# Editing a minibinder against an Escallonia rubra ADP-ribosyl cyclase

A tyrosine, with its broad ring and hydrogen-bonding hydroxyl, sits in a loop near the end of the target sequence, which comes from the ADP-ribosyl cyclase/cyclic ADP-ribose hydrolase of Escallonia rubra. Nearby helices and strands supply mostly nonpolar side chains.

Target sequence: MATTSSSPFAYHVFLSFRGKDTRKNFTNHLYTYLLNAGFQTFRDDDSIERGKYIKVELPKALKQSRISIVVLSENYASSTWCLNELVTILECKARGAAVLPVFYGVQPSEVRKLEGNFKTEFDTYENEVKAEGDHKRRTELAERVEGWKAALRQVADLTGLVYQADE

The starting binder, 85 residues long: DDEDEIEEFKELVEELTEAVKNGDREKAMRILEKIMKLMNKSKRGSEDFLPLMMMAYVAQIKLIFNKGGDSNAQLFKLKLKRKRR

Here is the predicted structure of the unmutated complex.
């Protein structure tokens, strides 16, 4: 992977979220409040340099962030991009970064136990593992899926804000 | 009742904002704890609470950065009171 010298700016906050669930509502409000408070905040569609370096710039933005806020929502696990991002965020946490979960319209127990839509999505991933005919590829896929499950359990064990969309 | 909870939440957020502005970290942490207990007891995510929740979240982030930015996220922890069955 080719990496060039990137912008020297540091991010205070990195926002991880499923755009279709929260971009126009919760995440946009949070982003605005953080900016008004003076925090340099990374949000996928605003700060990544365009071109062929998105996969390189995202891990760099995470390494340059002191806090990652993870907005866990109904369709978060429908994006393998979000799941891979979460794994990286938790790696950064192990090195001292802070992680603040928000449970948006989902309960921590649903995330931890893979219930509701999380179950539906992981059933799909498990079926993809079973359908892979190549042993080496199947093993790699299974390890990836298990890594995603572990990441979700880890973030669900963190105390975070629970936002109820329905009353 | 619900009106009393919303007004109490607003007052706590105002006190939090002032404590953060004044750099009184211990007072700000005590206020954050009260806010988290109120939110956990209420179990509400209505639109009435959303702006106040955002302000509390931003205040917690400010406290983390004022401390030097290396602390764990222990300052703003919400625990669900009586897990759902």
């Amino acid at each position: 992977m080719a990496t060039t010298s990137s912008s020297p700016f540091a991010y205070h906050v990195f926002l991880s979220f499923r755009g279709k669930d929260t971009r126009k509502n919760f995440t946009n409000h949070l982003y605005t409040y953080l900016l008004n408070a003076g925090f340099q905040t990374f949000r996928d569609d605003d700060s990544i340099e365009r071109g062929k370096y998105i996969k390189v710039e995202l891990p760099k933005a995470l390494k340059q962030s002191r806090i990652s806020i993870v907005v866990l929502s109904e369709n978060y696990a429908s994006s393998t991009w979000c799941l891979n991002e979460l794994v990286t965020i938790l790696e950064c946490k192990a090195r001292g970064a802070a992680v603040l979960p928000v449970f948006y319209g989902v309960q921590p127990s649903e995330v931890r136990k893979l219930e509701g839509n999380f179950k539906t999505e992981f059933d799909t991933y498990e079926n993809e593992v079973k359908a892979e005919g190549d042993h080496k590829r199947r093993t790699e896929l299974a390890e990836r899926v298990e890594g995603w499950k572990a990441a979700l359990r880890q973030v669900a064990d963190l105390t975070g804000l629970v936002y109820q969309a329905d009353e | 009742d619900d009106e009393d909870e919303i007004e109490e939440f607003k007052e706590l957020v105002e006190e939090l904002t002032e404590a953060v502005k004044n750099g009184d970290r211990e007072k700000a942490m005590r206020i954050l704890e009260k806010i988290m207990k109120l939110m956990n007891k209420s179990k509400r995510g209505s639109e009435d609470f959303l702006p106040l929740m955002m302000m509390a979240y931003v205040a917690q982030i400010k406290l983390i950065f004022n401390k030097g930015g290396d602390s764990n996220a222990q300052l703003f922890k919400l625990k669900l009171k009586r897990k759902r069955r």

All structures and binding effects described here are inferred by computation, not measured. Each design is made from, and compared with, the working design, meaning the best one so far.

## Design 1: G45N and L78F

G45N in a binder loop and L78F in helix 4 leave computed binding essentially unchanged. The starting binder cannot be placed reliably on the target, and neither new side chain finds a lasting contact. Both edits are set aside.

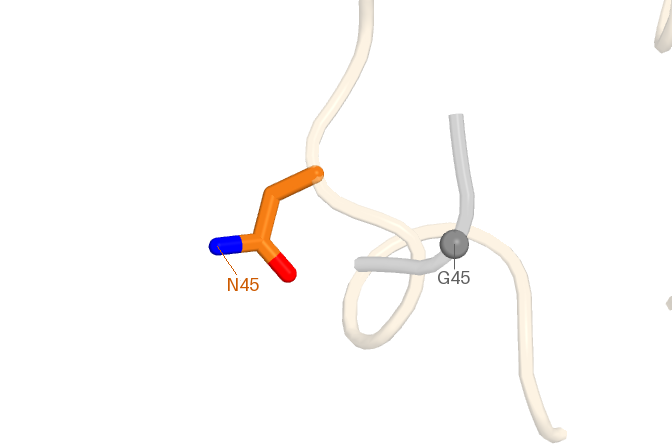
G45N, with the old binder overlaid on the new pose, the old residue gray and the new orange; target residues, otherwise blue, are too distant to appear. Only one of the repeated predictions is pictured each time, with dashes for its possible hydrogen bonds; the text follows the consensus of the predictions, so the two can differ.

## Design 2: L50Q

With L50Q, in helix 3, predicted affinity increases greatly. The binder now takes a defined position, with Q50 lying against target H29 and Y163 and hydrogen bonding to both. Leucine cannot form these bonds, so the amide plausibly fixes the binder in place by bridging a target helix and the tyrosine's loop. This becomes the working design.

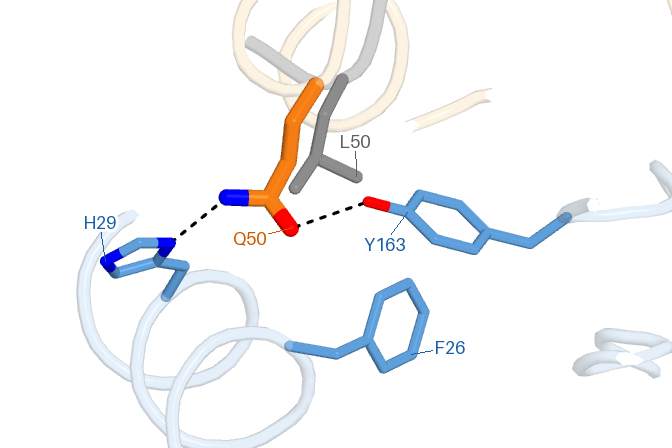
L50Q with target F26, H29 and Y163.

## Design 3: G45N and M55Q

Pairing the loop edit G45N with M55Q in helix 3 makes computed binding go up. Glycine only brushes target Q164 and D166, whereas N45 rests against D166 and hydrogen bonds to it. Binder M55 grazes target Y33, and Q55 has no consistent partner.

The binder also shifts, bringing its N40 against target V162 and its D70 into a salt bridge with target R66. The N45 bond is an attractive explanation, but neither edit is tested alone, and G45N brings no gain in Design 1. Both are carried forward.

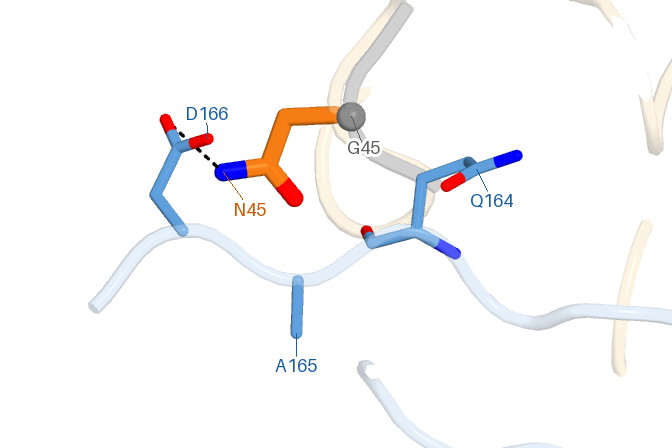
G45N with target Q164, A165 and D166.

## Design 4: R44L

The loop edit R44L comes out ahead in the prediction. Arginine and leucine alike only skim target Q164, and the salt bridge from binder D70 to target R66 disappears. These contacts do not explain the gain. L44 joins the working design.

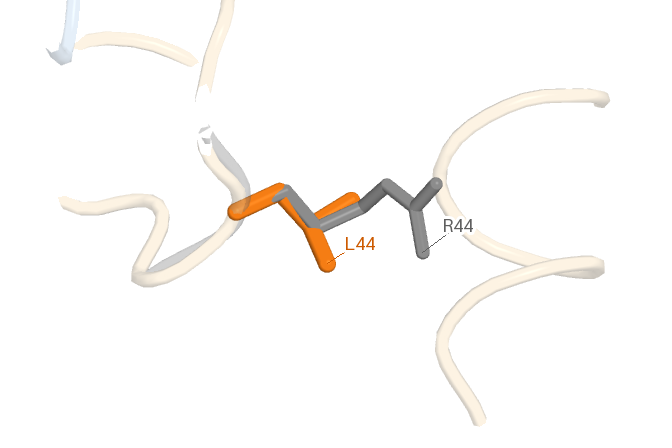
R44L, with no target residue near enough to draw.

## Design 5: E47K

E47K, in the same loop, is predicted to bind far more weakly. Glutamate lies against target K24 and Y163 and hydrogen bonds to the tyrosine. Lysine instead makes a backbone hydrogen bond with target D166. Reversing the charge beside target K24 may add repulsion to the loss of the tyrosine bond.

As the binder moves, its V58 reaches target A37, but its I35, M36 and M39 lose contacts with target L161, G160 and Q164, respectively. E47 stays.

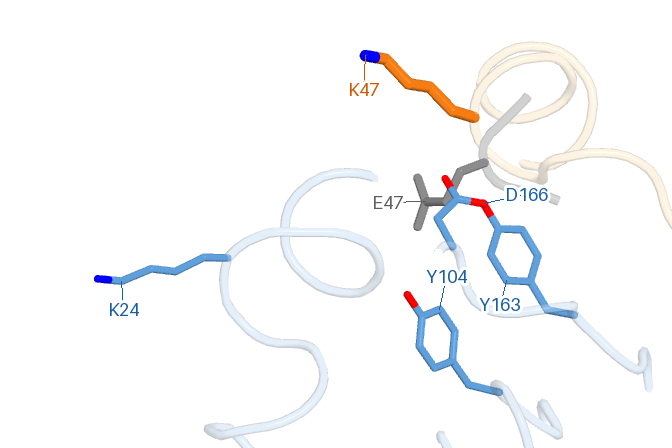
E47K with target K24, Y104, Y163 and D166.

## Design 6: Q50A

Computed binding goes down steeply with Q50A in helix 3. A methyl group cannot replace the hydrogen bonds to target H29 and Y163, and the binder no longer has a dependable placement. Since both leucine and alanine leave it unsettled, the polar amide seems to matter beyond mere bulk. Q50 is retained.

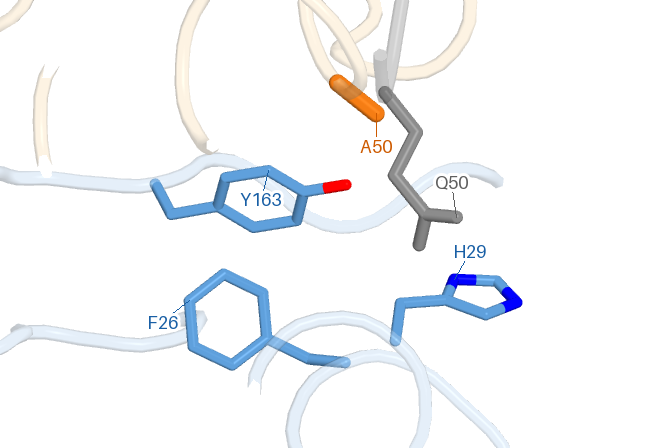
Q50A with target F26, H29 and Y163.

## Design 7: I35V and S46E

I35V in helix 2 and S46E in the following loop are together strongly disfavored by the calculation. The shorter valine loses isoleucine's contact with target L161. Serine nestles against target Y163 and Q164, bonding to the Q164 backbone through both its own backbone and its hydroxyl. Glutamate keeps only the Y163 contact.

The pose changes, separating binder M36 from target L161 and breaking the backbone hydrogen bonds of binder M39 and S42 with target Q164. A small serine probably suits this close approach, although either edit could cause the loss. Neither is kept.

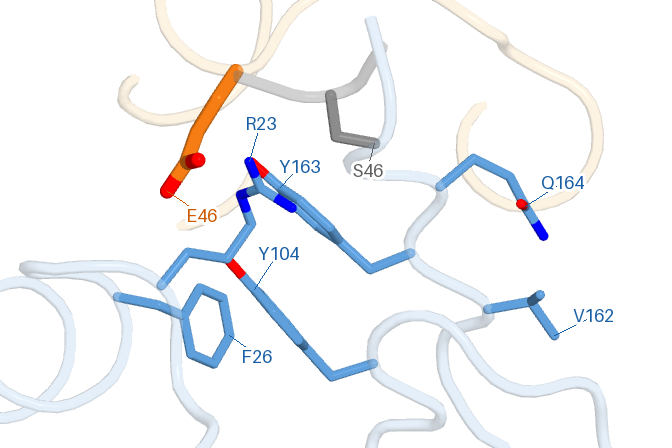
S46E with nearby target residues, including V162, Y163 and Q164.

## Design 8: R82K

R82K, in the binder's tail, leaves predicted affinity about level. Arginine has only glancing contact with target T4 and S7, and lysine has nothing persistent, so there appears to be little to lose. The working design keeps R82.

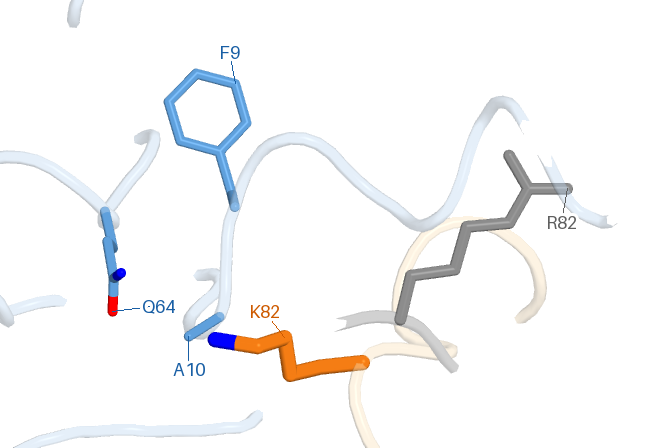
R82K with target F9, A10 and Q64, the old binder overlaid on the new pose.

## Design 9: I61V and F65L

With I61V and F65L, both in helix 3, the binder is predicted to bind more tightly. I61 touches target L34, F39, I67, I69 and L100, while V61 retains L34 and F39. L65 meets the same target residues as the phenylalanine it replaces: H12, F39, R66 and I67.

Both edits reduce bulk while staying hydrophobic, which may let the helix sit more comfortably on this largely nonpolar surface. Their separate contributions are unknown, and both enter the working design.

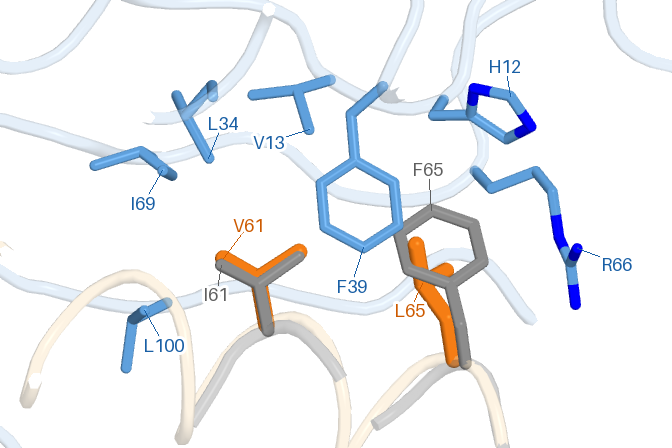
I61V and F65L with target H12, V13, L34, F39, R66, I69 and L100.

## Design 10: K83A and R84N

The tail edits K83A and R84N make no appreciable difference to computed binding. Neither position holds onto the target before or after, although binder M39 loses its backbone hydrogen bond with target Q164. The edits are dropped.

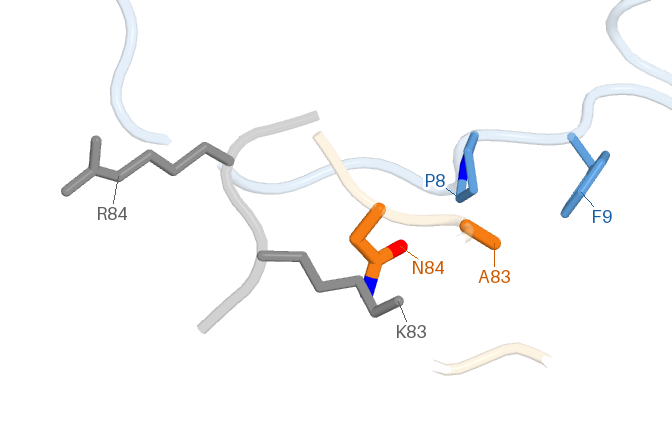
K83A and R84N with target P8 and F9, the old binder overlaid on the new pose.

## Design 11: E47L and M53L

E47L in the loop and M53L in helix 3 come out far behind in the prediction. L47 cannot make glutamate's hydrogen bond to target Y163 and scarcely reaches that residue. M53 spans target L161 and Y163, whereas the branched L53 meets only Y163.

In the altered pose, binder V61 gains target I67, but binder N40 lets go of target V162 and binder Q50 no longer rests against target Y163. Losing the E47 bond would fit Design 5 as well, though M53L may share the blame. Both edits are discarded.

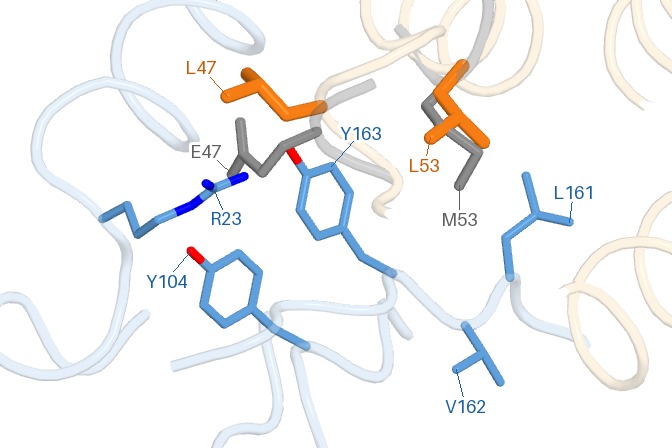
E47L and M53L with target R23, Y104, L161, V162 and Y163.

## Design 12: Q60Y

Predicted affinity decreases sharply with Q60Y in helix 3. Tyrosine keeps glutamine's contact with target L100 and adds L161, while binder Y57 gains target Y163. However, binder I35 loses target L161, and binder N40 loses both its packing and its hydrogen bond with target V162. The ring may crowd helix 2 away from the target loop, costing more than it adds. Q60 stays.

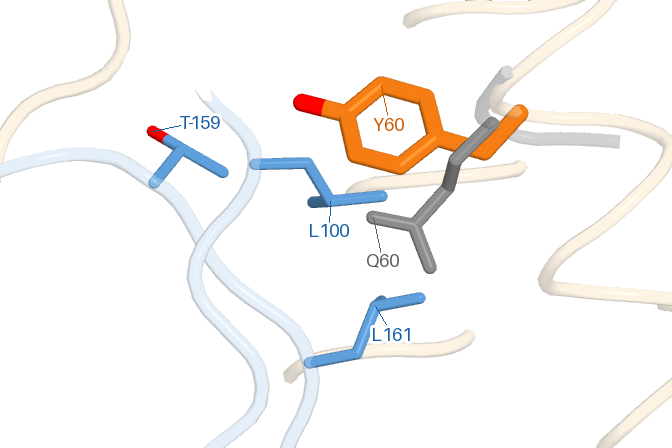
Q60Y with target L100, T159 and L161.

## Design 13: Q60F and R85Q

Q60F in helix 3, with R85Q at the binder's end, is heavily disfavored by the calculation. Beforehand, Q60 touches target L100 and R85 has no stable partner. Afterward, no reliable pose emerges. Design 12 makes the aromatic ring the likelier cause, but R85Q is not tested separately. Neither is adopted.

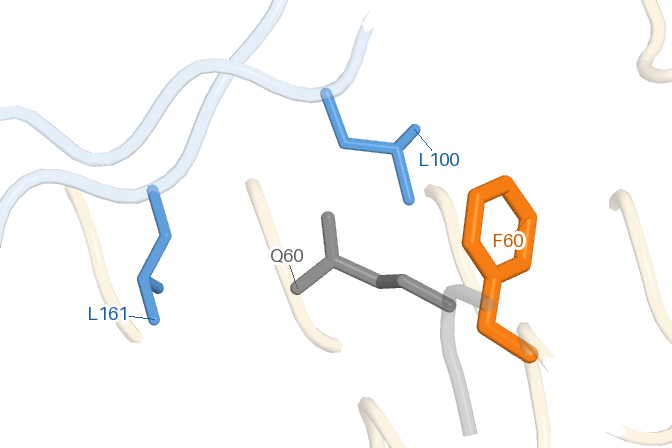
Q60F with target L100 and L161.

## Design 14: K62A

K62A, in helix 3, roughly ties with the working design in the prediction. Lysine leans on target F39, which alanine hardly reaches. Binder V58 and V61 gain target L34 and I67, respectively, while binder I64 loses target L100. These changes may offset one another, and K62 remains.

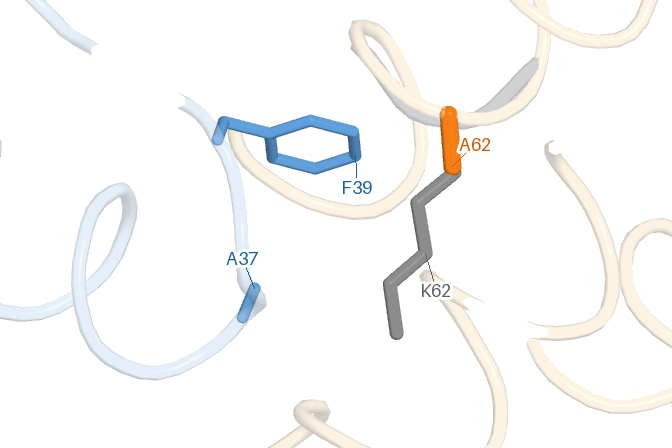
K62A with target A37 and F39.

## Design 15: K83A

Computed binding holds about steady with K83A alone. Neither residue at this tail position engages the target, and a new contact between binder V61 and target I67 brings no evident benefit. The edit is not kept.

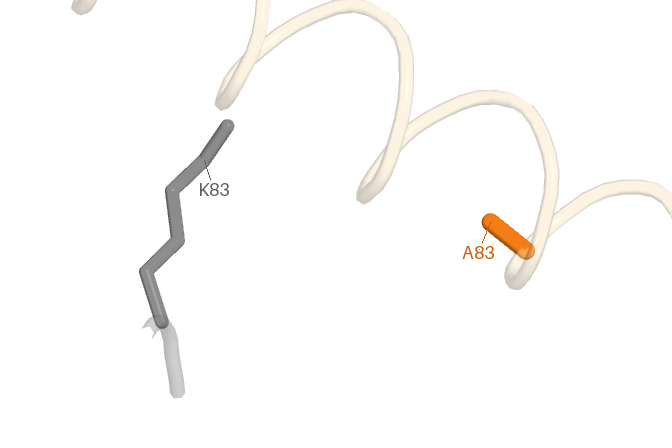
K83A, with the old binder overlaid on the new pose and no target residue close enough to show.

## Design 16: K79M

K79M, in helix 4, leaves predicted affinity much the same. Neither lysine nor methionine makes lasting contact with the target. Elsewhere, binder V61 gains target I67 and binder M39 loses its backbone bond with target Q164. The working design is unchanged.

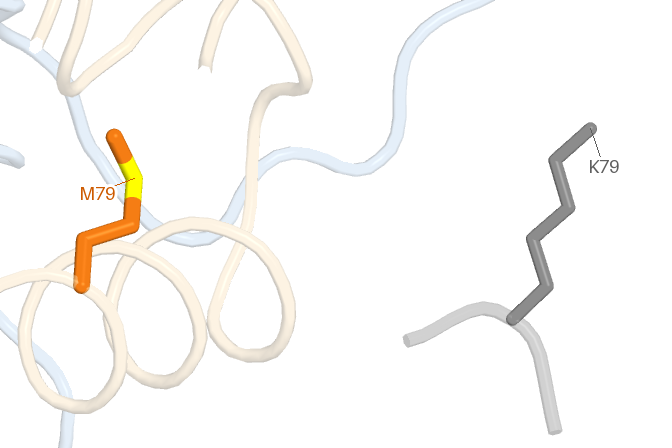
K79M, with the old binder overlaid on the new pose and no target residue within drawing range.

## The resulting binder

Design 9 is the best overall and is predicted to bind far more tightly than the start, with a confidently modelled interface. It carries R44L, G45N, L50Q, M55Q, I61V and F65L.

Its sequence: DDEDEIEEFKELVEELTEAVKNGDREKAMRILEKIMKLMNKSKLNSEDFQPLMMQAYVAQVKLILNKGGDSNAQLFKLKLKRKRR

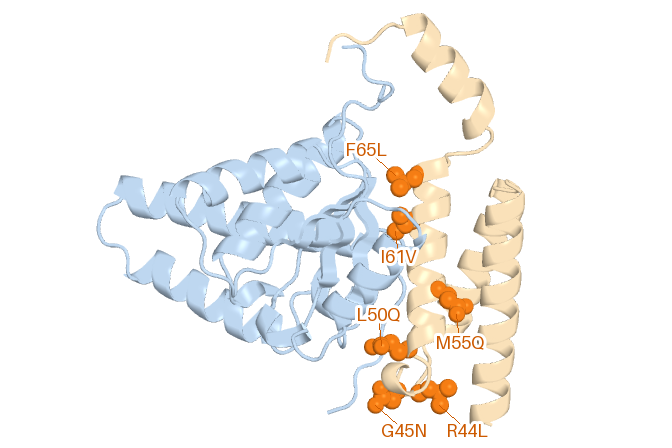
The whole complex, with the target pale blue, the binder pale orange and the side chains that differ from the start as orange spheres.

## What this target wants from a binder

The predictions favor well-placed polar groups around target Y163. Glutamine at binder position 50 bridges target H29 and Y163, and glutamate at 47 also bonds to the tyrosine. Binder S46 follows the backbone of target Q164, and binder N45 reaches target D166, though the evidence for these two comes from paired edits. Helix 2 holds the same target loop, with binder I35, M36 and M39 against target L161 and binder N40 bonded to the backbone of target G160 and V162.

Along helix 3, the favored design is mostly hydrophobic. Binder M53 covers target L161 and Y163, while binder M54, Y57 and V58, never edited, lie over the patch around target F26, L30 and Y33. Near target F39, the calculation prefers the smaller pair of valine and leucine at binder positions 61 and 65.

The predictions argue against leucine or alanine at binder position 50, lysine at 47 and an aromatic ring at 60, and against the pairs I35V with S46E and E47L with M53L. The edits tried in helix 4 and the tail offer no computed gain. Added contacts appear to be worth little when they loosen the hold on the target loop from G160 to Q164.